Substitutions in an antibody Fv modelled against the copper chaperone CopZ

CopZ is a small bacterial protein that carries copper between partner proteins. The site considered here lay around its cysteine-containing loop, the helix that follows, and the end of a neighbouring helix. All structures and changes in binding described below came from computer predictions, and none was measured experimentally.

Target sequence: MKTSEIKIKGMSCNHCVASIQKALSALEGVKSVDVSLENEMATVEYDEAKTEESIFKNVIDDIGFEAV

Starting Fv: VH: QVQLQQSGAELVKPGASVKLSCKASGYTFTDYFMHWVKQRPGQGLEWIGEIFPRRGYTNYNQIFEGKATLTVDKSSTTAYLQLSSLTSEDSAVYYCARLDDDAESFDYWGQGTSVTVSS VL: DIVMTQSPSSLTVTAGEKVTMTCKSSQSLLNSDDQKNYLTWYQQIPGQPPKLLIYWASTRASGVPDRFTGSGSGTDFTLTISSVQAEDLAVYYCQNVLTLPFTFGVGTKLELK

The predicted pose of the binder on its target:
Amino acid sequence: MKTSEIKIKGMSCNHCVASIQKALSALEGVKSVDVSLENEMATVEYDEAKTEESIFKNVIDDIGFEAV
Amino acid sequence: QVQLQQSGAELVKPGASVKLSCKASGYTFTDYFMHWVKQRPGQGLEWIGEIFPRRGYTNYNQIFEGKATLTVDKSSTTAYLQLSSLTSEDSAVYYCARLDDDAESFDYWGQGTSVTVSS
Amino acid sequence: DIVMTQSPSSLTVTAGEKVTMTCKSSQSLLNSDDQKNYLTWYQQIPGQPPKLLIYWASTRASGVPDRFTGSGSGTDFTLTISSVQAEDLAVYYCQNVLTLPFTFGVGTKLELK
């Protein structure tokens, strides 16, 4: 299990948080997701044998936000 | 002033498709989710789905998957609802609504578009 | 999906009376992170689109008269109109805004005698 902290620019609303959390939580290998509007950050706990941080960044970008 | 102006009433035949429009003005279109809601005559409200105009990200109510397609045109600040394979069950008023980020609620609604499916 | 149950289905009252209607959700709408209830009320006057009435279960939207009061938490919510006016004749809907799909109750219709 690994944990990634991903900075998210352009996340301006509580529904944006819910959308990112739903999308990341649906990915194979993800154990938990915490998305913070105040910290502009997603914290993802995952099985590194099944997934990786670059996949999370791509999901965030595909919704319409900037993963850093 | 925020305004959502919807396209006019549609009379269509079973099996056809229709594309409804919702022209947004008075706010930054790409900063707010747009939602669509169905209301059958004399009935309550059903949530269809949402779209984030920035990149066209969508979520659908499962009961409308395969029926409804949401798109946007950022250059005209217009959201679209396409309904396919129309049946009498699709006869309804369709609303677009903006999700307000402070209230987490639909603060502005279009006037609605009536779709009537008849043979 | 969160099921929203409204009761009663309709109310017939005399102008000036107090009206209470309920909305129950099949799951808690209280978000533990911000301690807010993600429950919204809308008013729909016949022939008009729905209009935002109450959000966060108890916060009145701009321009909504103070005779409208939202209350409740978790799964049980109440909309109260302290003294019904003729312009309050409408259908009132509650909505889950915690999780997708953003489901609505079937509505409570308010009529005057």
């Amino acid at each position: 299990m690994k944990t990634s902290e991903i900075k998210i620019k352009g996340m301006s609303c509580n529904h944006c948080v819910a959308s990112i959390q739903k999308a990341l939580s649906a990915l194979e290998g993800v154990k938990s997701v915490d998305v913070s509007l105040e910290n502009e950050m997603a914290t993802v706990e995952y099985d590194e044998a099944k997934t990786e941080e670059s996949i999370f960044k791509n999901v965030i970008d595909d919704i319409g936000f900037e993963a850093v | 002033q925020v305004q959502l102006q919807q396209s006019g009433a549609e009379l269509v035949k079973p099996g056809a498709s229709v594309k409804l429009s919702c022209k947004a003005s008075g706010y930054t279109f790409t900063d707010y989710f747009m939602h669509w809601v169905k209301q059958r005559p004399g009935q309550g409200l059903e949530w269809i789905g949402e779209i984030f105009p920035r990149r066209g990200y969508t979520n659908y109510n499962q009961i409308f998957e395969g029926k409804a397609t949401l798109t946007v045109d950022k250059s005209s600040t217009t959201a679209y609802l396409q309904l396919s394979s129309l049946t009498s069950e699709d006869s309804a008023v369709y609303y677009c609504a903006r999700l307000d980020d402070d209230a987490e609620s639909f603060d502005y609604w279009g006037q609605g578009t009536s779709v009537t499916v008849s043979s | 999906d969160i099921v929203m149950t409204q009761s009663p289905s309709s109310l017939t009252v005399t102008a000036g009376e107090k009206v209470t209607m309920t909305c129950k959700s099949s799951q808690s709408l209280l978000n533990s992170d911000d301690q807010k209830n993600y429950l919204t009320w809308y008013q729909q006057i016949p022939g008009q689109p729905p209009k935002l009435l109450i959000y966060w279960a108890s916060t009145r939207a701009s321009g909504v008269p103070d005779r409208f009061t939202g209350s409740g938490s978790g799964t049980d919510f109440t909309l109260t109109i302290s003294s019904v006016q003729a312009e309050d004749l409408a259908v009132y809907y509650c909505q889950n805004v915690l999780t997708l799909p953003f489901t609505f109750g079937v509505g409570t219709k308010l009529e005057l005698k």

Heavy-chain residues are prefixed H:, light-chain residues L:, and target residues have no prefix. Numbering is sequential along each chain and follows no antibody scheme.

In the starting model, His15 was surrounded by H:Phe33, H:Glu50, H:Leu99, H:Glu104, L:Leu100 and L:Phe102. CDR-H3 also touched Cys13 and Asn14, while CDR-H2 covered the stretch from Asp61 to Phe65. Each round altered the baseline, meaning the best design up to that point.

Round 1 combined H:F33L and H:R55F, and was predicted to bind far worse. H:Phe33 in CDR-H1 had rested against His15. H:Arg55 in CDR-H2 had hydrogen-bonded to the Asp61 backbone and lain along Asp62 and Gly64. The variant could not be placed reliably, so its contacts were unknown. Phenylalanine probably suited that acidic patch poorly, although the lost ring beside His15 may also have mattered.

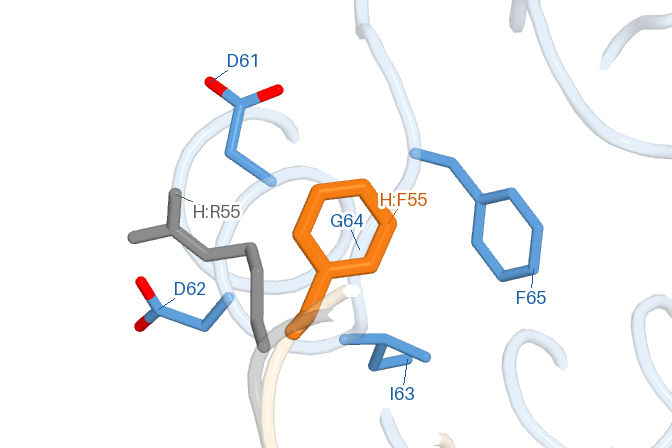
H:R55F near Asp61 to Phe65, with the variant laid onto the earlier pose, the old side chain gray, the new one orange and target residues blue. In every panel, a dashed line is a polar contact in that particular model; the text follows the consensus of the predictions, so the two can differ.

With H:F52N and L:L100G in round 2, the modelled interface deteriorated sharply. H:Phe52 had leaned on Phe65, and L:Leu100 in CDR-L3 on His15. No dependable pose emerged. A small amide and a glycine offer much less nonpolar surface, which may have loosened both parts of the site.

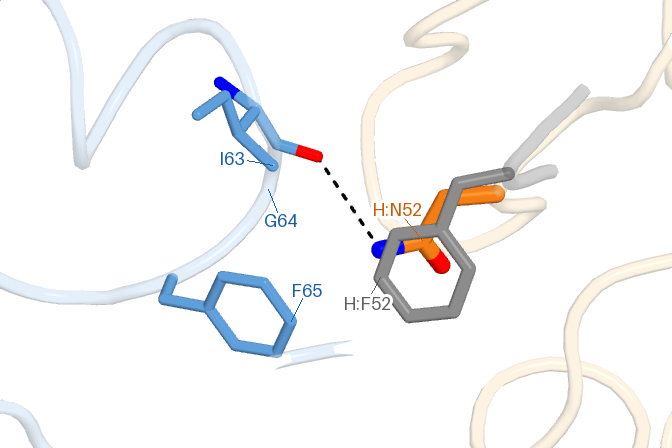
H:F52N beside Ile63, Gly64 and Phe65.

Round 3 paired H:E104T with L:F102Y and left predicted binding about the same. H:Glu104 in CDR-H3 had hydrogen-bonded to the backbone of Asn14 and His15, and L:Phe102 had touched His15. The Fv now sat differently: H:Thr104 had no consistent partner, L:Tyr102 only grazed Lys22, and His15 met H:Asp31 and H:Tyr32 in place of H:Phe33 and H:Glu50. These new contacts may have offset the losses. The baseline was kept.

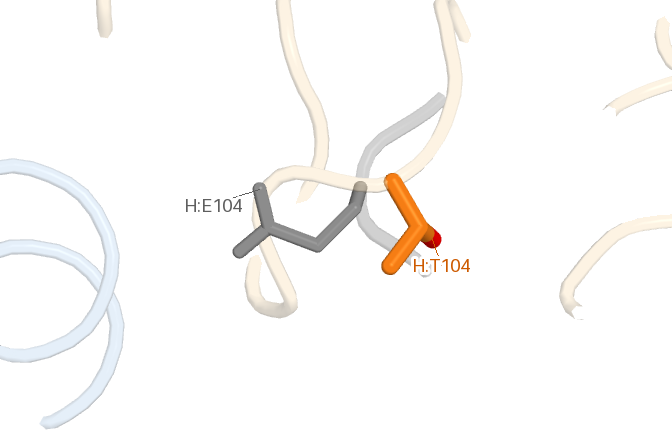
H:E104T, with the old binder laid onto the new pose and no target residue near enough to draw.

In round 4, H:F33S and H:F52R were predicted to weaken binding. They removed the rings that had met His15 and Phe65, and the resulting pose was too uncertain to interpret. Polar side chains were plausibly poor replacements for this aromatic packing, but the two effects could not be separated.

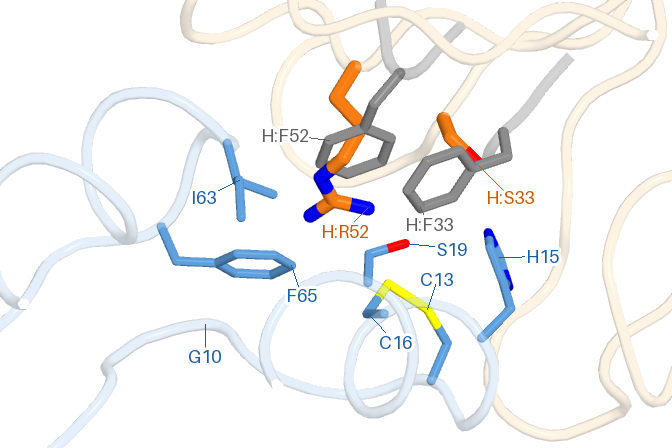
H:F52R and H:F33S, with target residues including His15, Cys16, Ile63 and Phe65.

H:F52Y and H:R55K, in round 5, made little difference to predicted binding. Both were chemically conservative, yet the Fv moved. H:Tyr52 lay against Val17 and Ala18 instead of Phe65, and H:Lys55 formed a salt bridge with Asp34, away from Asp61 and Asp62. The similar result therefore did not show that these residues could do the original jobs, and neither was retained.

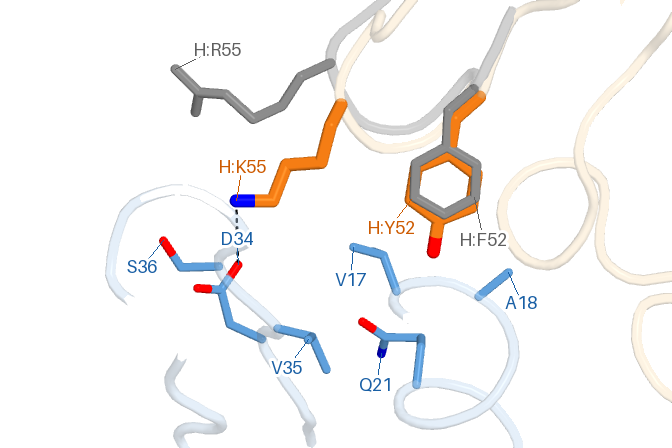
H:R55K and H:F52Y near Val17, Ala18 and Asp34, with the old binder laid onto the new pose.

Round 6 introduced H:E50D and L:L100I, and the modelled interface improved. The shorter H:Asp50 in CDR-H2 kept the hydrogen bond to His15, while L:Ile100 only brushed His15 and Lys22. Elsewhere, H:Phe33 reached Cys16, H:Asp101 met Ser12 and L:Asn31 hydrogen-bonded to Asn14, although H:Arg55 stopped packing against Asp61. The pair may have let the cysteine loop settle closer. Both substitutions entered the baseline.

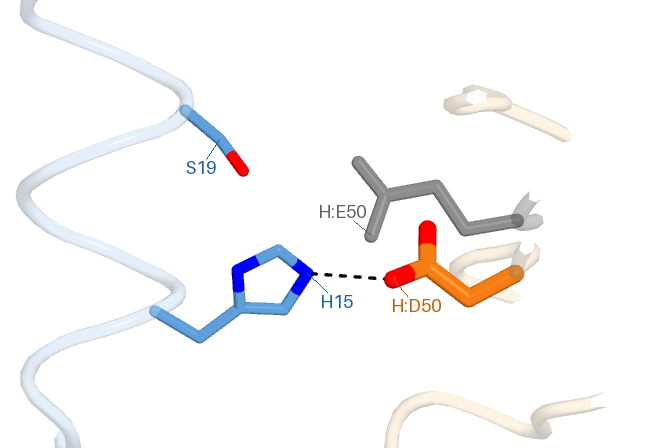
H:E50D beside His15 and Ser19.

The round 7 variant, carrying H:Y57E and L:F102I, was predicted to bind much worse. H:Tyr57 had covered Ile63 and L:Phe102 had flanked His15, and without them no trustworthy pose was found. Glutamate would put a negative charge by a hydrophobic residue and near Asp62, while isoleucine lacks a flat face for the histidine ring. Either could have been responsible.

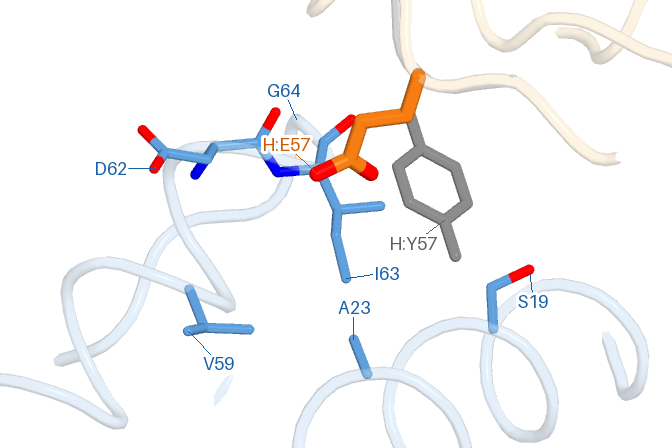
H:Y57E near Ser19, Asp62 and Ile63, with the variant laid onto the earlier pose.

In round 8, L:P101V and L:F102Y were predicted to strengthen binding greatly. L:Tyr102 kept the ring contact with His15 and added a hydrogen bond to it. Neither proline nor valine at L:101 touched the target consistently, so any effect there was probably indirect, through loop shape. H:His35 joined the packing around His15, H:Arg55 formed a salt bridge with Asp62 and H:Asn59 hydrogen-bonded to Ser19, while the L:Asn31 bond to Asn14 disappeared. The tyrosine hydroxyl was an attractive explanation, but the same substitution had brought no net gain in round 3, with different neighbours and another pose. The pair was carried forward.

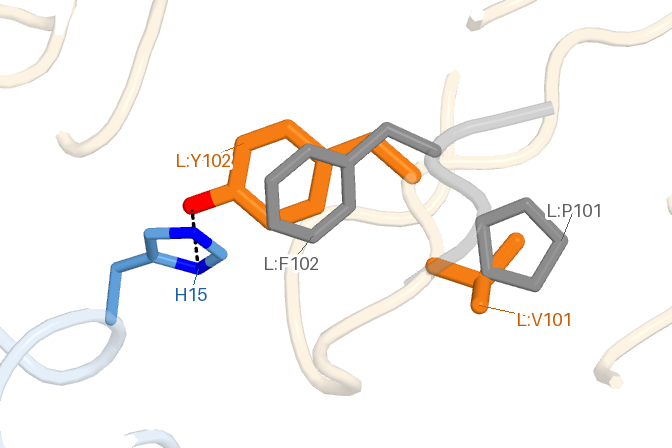
L:F102Y and L:P101V, with His15 of the target.

Predicted binding weakened greatly in round 9 with H:D50E and H:R54K. H:Glu50 still hydrogen-bonded to His15, but H:Lys54 lost the arginine's bond to the Gly64 backbone and hardly reached that residue. The contact between H:His35 and His15 also went, as did those of H:Arg55 with Asp62 and Ile63. A longer acid and the loss of a guanidinium group may together have unseated CDR-H2, despite unchanged charges.

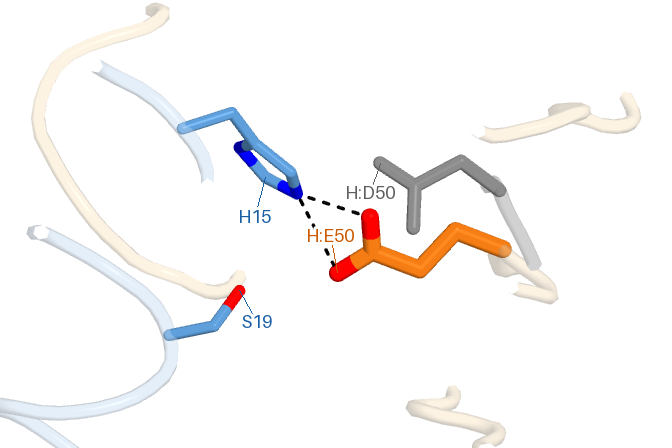
H:D50E next to His15 and Ser19.

Round 10 tried H:E104Y with L:L98M, and the modelled interface deteriorated severely. H:Glu104 had lain against Cys13 and Asn14 and bonded to the backbone of Asn14 and His15. L:Leu98 had bonded to Asn14 through its own backbone. The variant had no reliable placement. A carboxylate suits the exposed amide groups at the start of a helix, and tyrosine probably could not stand in for it, though the methionine may have contributed.

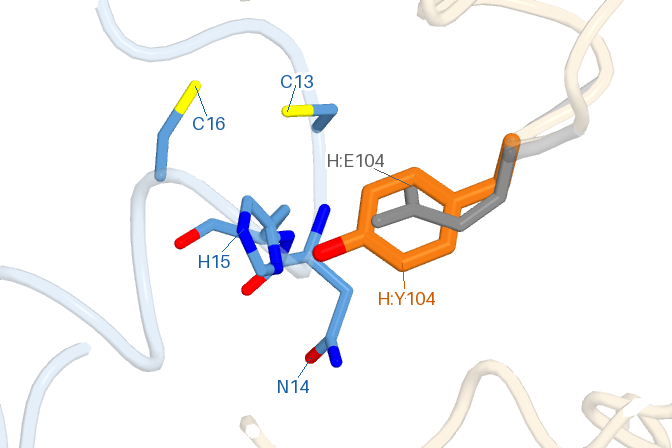
H:E104Y near Cys13 to Cys16, with the variant laid onto the earlier pose.

H:D50L and L:Y38E gave a round 11 design that was predicted to bind worse. H:Asp50 had bonded to His15, and L:Tyr38 in CDR-L1 had rested on Asn14. Neither replacement held a stable contact. The Fv shifted, and His15 left H:Phe33 and H:His35 for H:Tyr32. Leucine's side chain cannot hydrogen-bond, which may have helped release the histidine from its pocket.

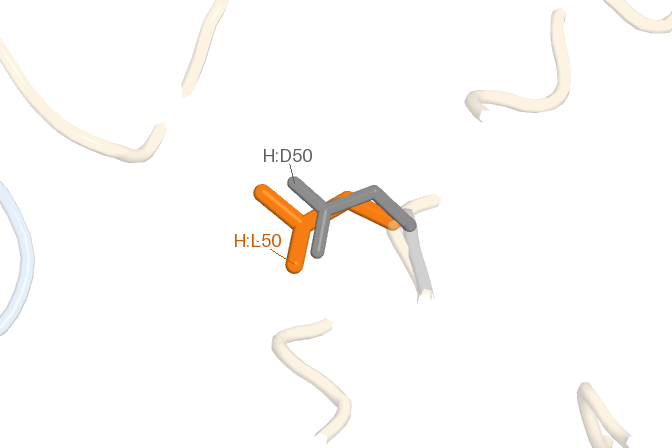
H:D50L, with the old binder laid onto the new pose and no target residue within drawing distance.

In round 12, L:Y38M and L:Y102W were predicted to weaken binding. L:Met38 still lay against Asn14, whose hydrogen bond passed from the L:Leu98 backbone to L:Asn31. L:Trp102 touched His15 but no longer hydrogen-bonded to it. This supported a role for the tyrosine hydroxyl without isolating it.

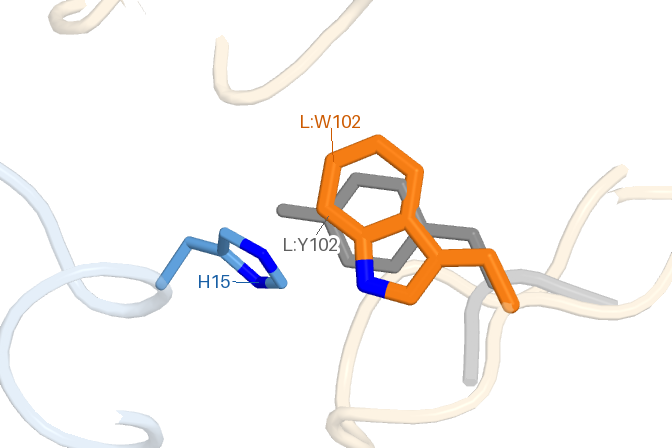
L:Y102W beside His15.

Round 13 reversed the round 6 pair through H:D50E and L:I100L, and the modelled interface deteriorated. H:Glu50 kept its bond to His15 but lost the packing. L:Ile100 had by then been touching His15, Ala18 and Lys22, whereas leucine did not reach His15. H:His35 lost His15, H:Phe33 lost Cys16, and H:Asn59 switched from Ser19 to Lys22. The H:His35 contact had also vanished in round 9, suggesting that the longer acid disturbed this pocket.

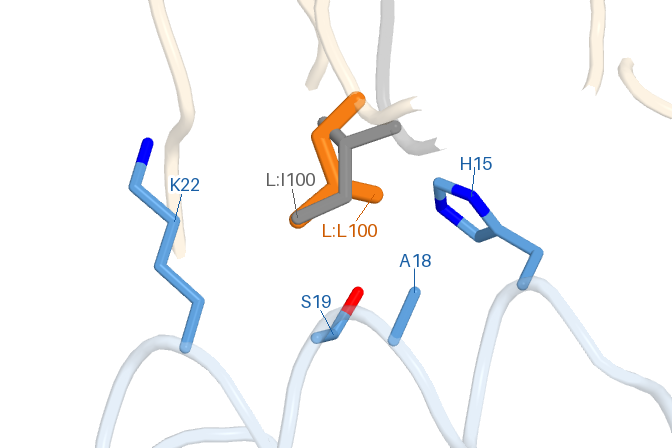
L:I100L near His15, Ala18, Ser19 and Lys22.

With H:F52L and H:Y57F in round 14, predicted binding was essentially unchanged. H:Leu52 kept the contact with Phe65 but not Gly64, and H:Phe57 stayed on Ile63 while also touching Ser19. Hydrophobic bulk appeared sufficient at these positions. The baseline stayed as it was.

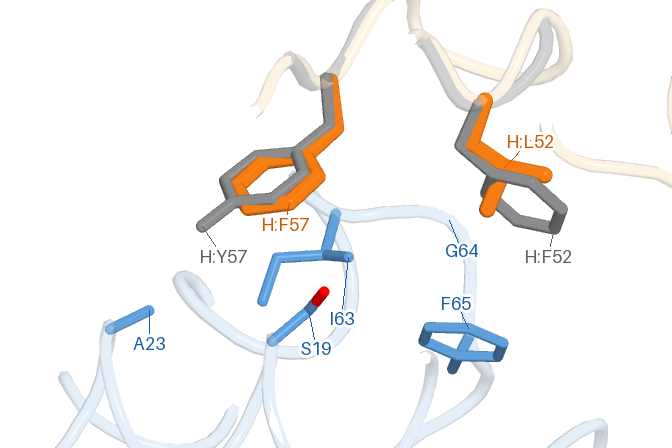
H:Y57F and H:F52L, with Ser19, Ala23 and Ile63 to Phe65.

Round 15 combined H:D101S and H:E104I, and was predicted to bind far worse. H:Asp101 had hydrogen-bonded to Ser12 and touched Cys13, next to the backbone groups held by H:Glu104. No convincing pose remained. Removing both CDR-H3 acids probably left this polar edge without suitable partners.

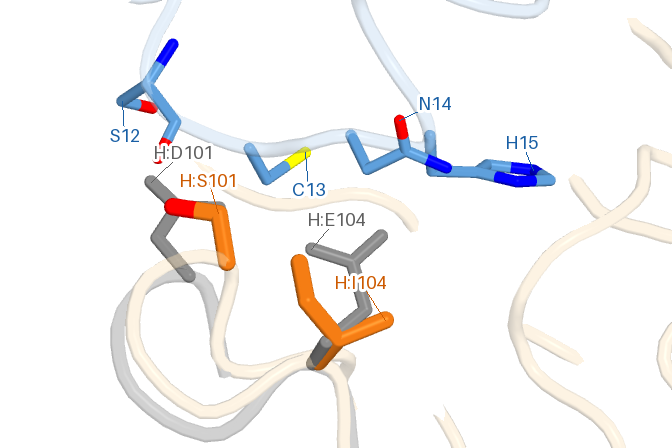
H:D101S and H:E104I near Ser12 to His15, with the variant laid onto the earlier pose.

The best design overall was that of round 8, carrying H:E50D, L:L100I, L:P101V and L:F102Y. It was predicted to bind far better than the starting Fv, and its interface was modelled with confidence.

Final Fv: VH: QVQLQQSGAELVKPGASVKLSCKASGYTFTDYFMHWVKQRPGQGLEWIGDIFPRRGYTNYNQIFEGKATLTVDKSSTTAYLQLSSLTSEDSAVYYCARLDDDAESFDYWGQGTSVTVSS VL: DIVMTQSPSSLTVTAGEKVTMTCKSSQSLLNSDDQKNYLTWYQQIPGQPPKLLIYWASTRASGVPDRFTGSGSGTDFTLTISSVQAEDLAVYYCQNVLTIVYTFGVGTKLELK

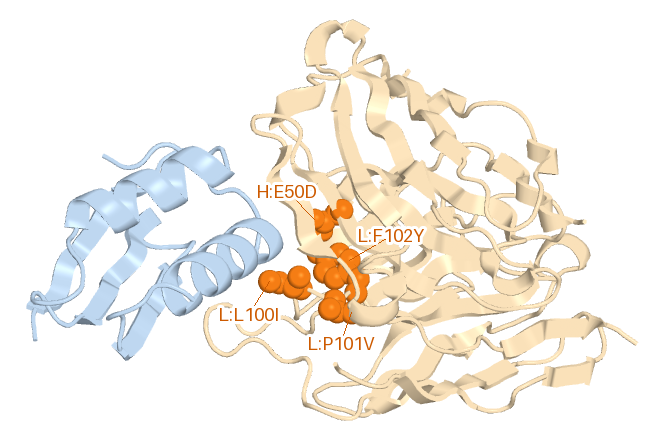
The final complex, with the target pale blue, the binder pale orange and side chains that differ from the start as orange spheres.

Because substitutions came in pairs, the preferences at single positions remained inferences. Above all, the predictions favored a close-fitting pocket for His15, with hydrogen bonds from a short acid at H:50 and a tyrosine at L:102. Its walls were H:Phe33, H:His35, H:Leu99 and L:Ile100. Along Ser12 to His15 they favored acids at H:101 and H:104, with L:Tyr38 beside Asn14. Across Asp62 to Phe65 they favored arginines at H:54 and H:55 and hydrophobic bulk at H:52 and H:57, where leucine and phenylalanine, respectively, were tolerated together.

The predictions argued against lengthening or removing the H:50 acid, losing the ring at H:33, and putting isoleucine or tryptophan at L:102. They also disfavored asparagine or arginine at H:52, glutamate at H:57, phenylalanine at H:55, and large uncharged residues at H:104.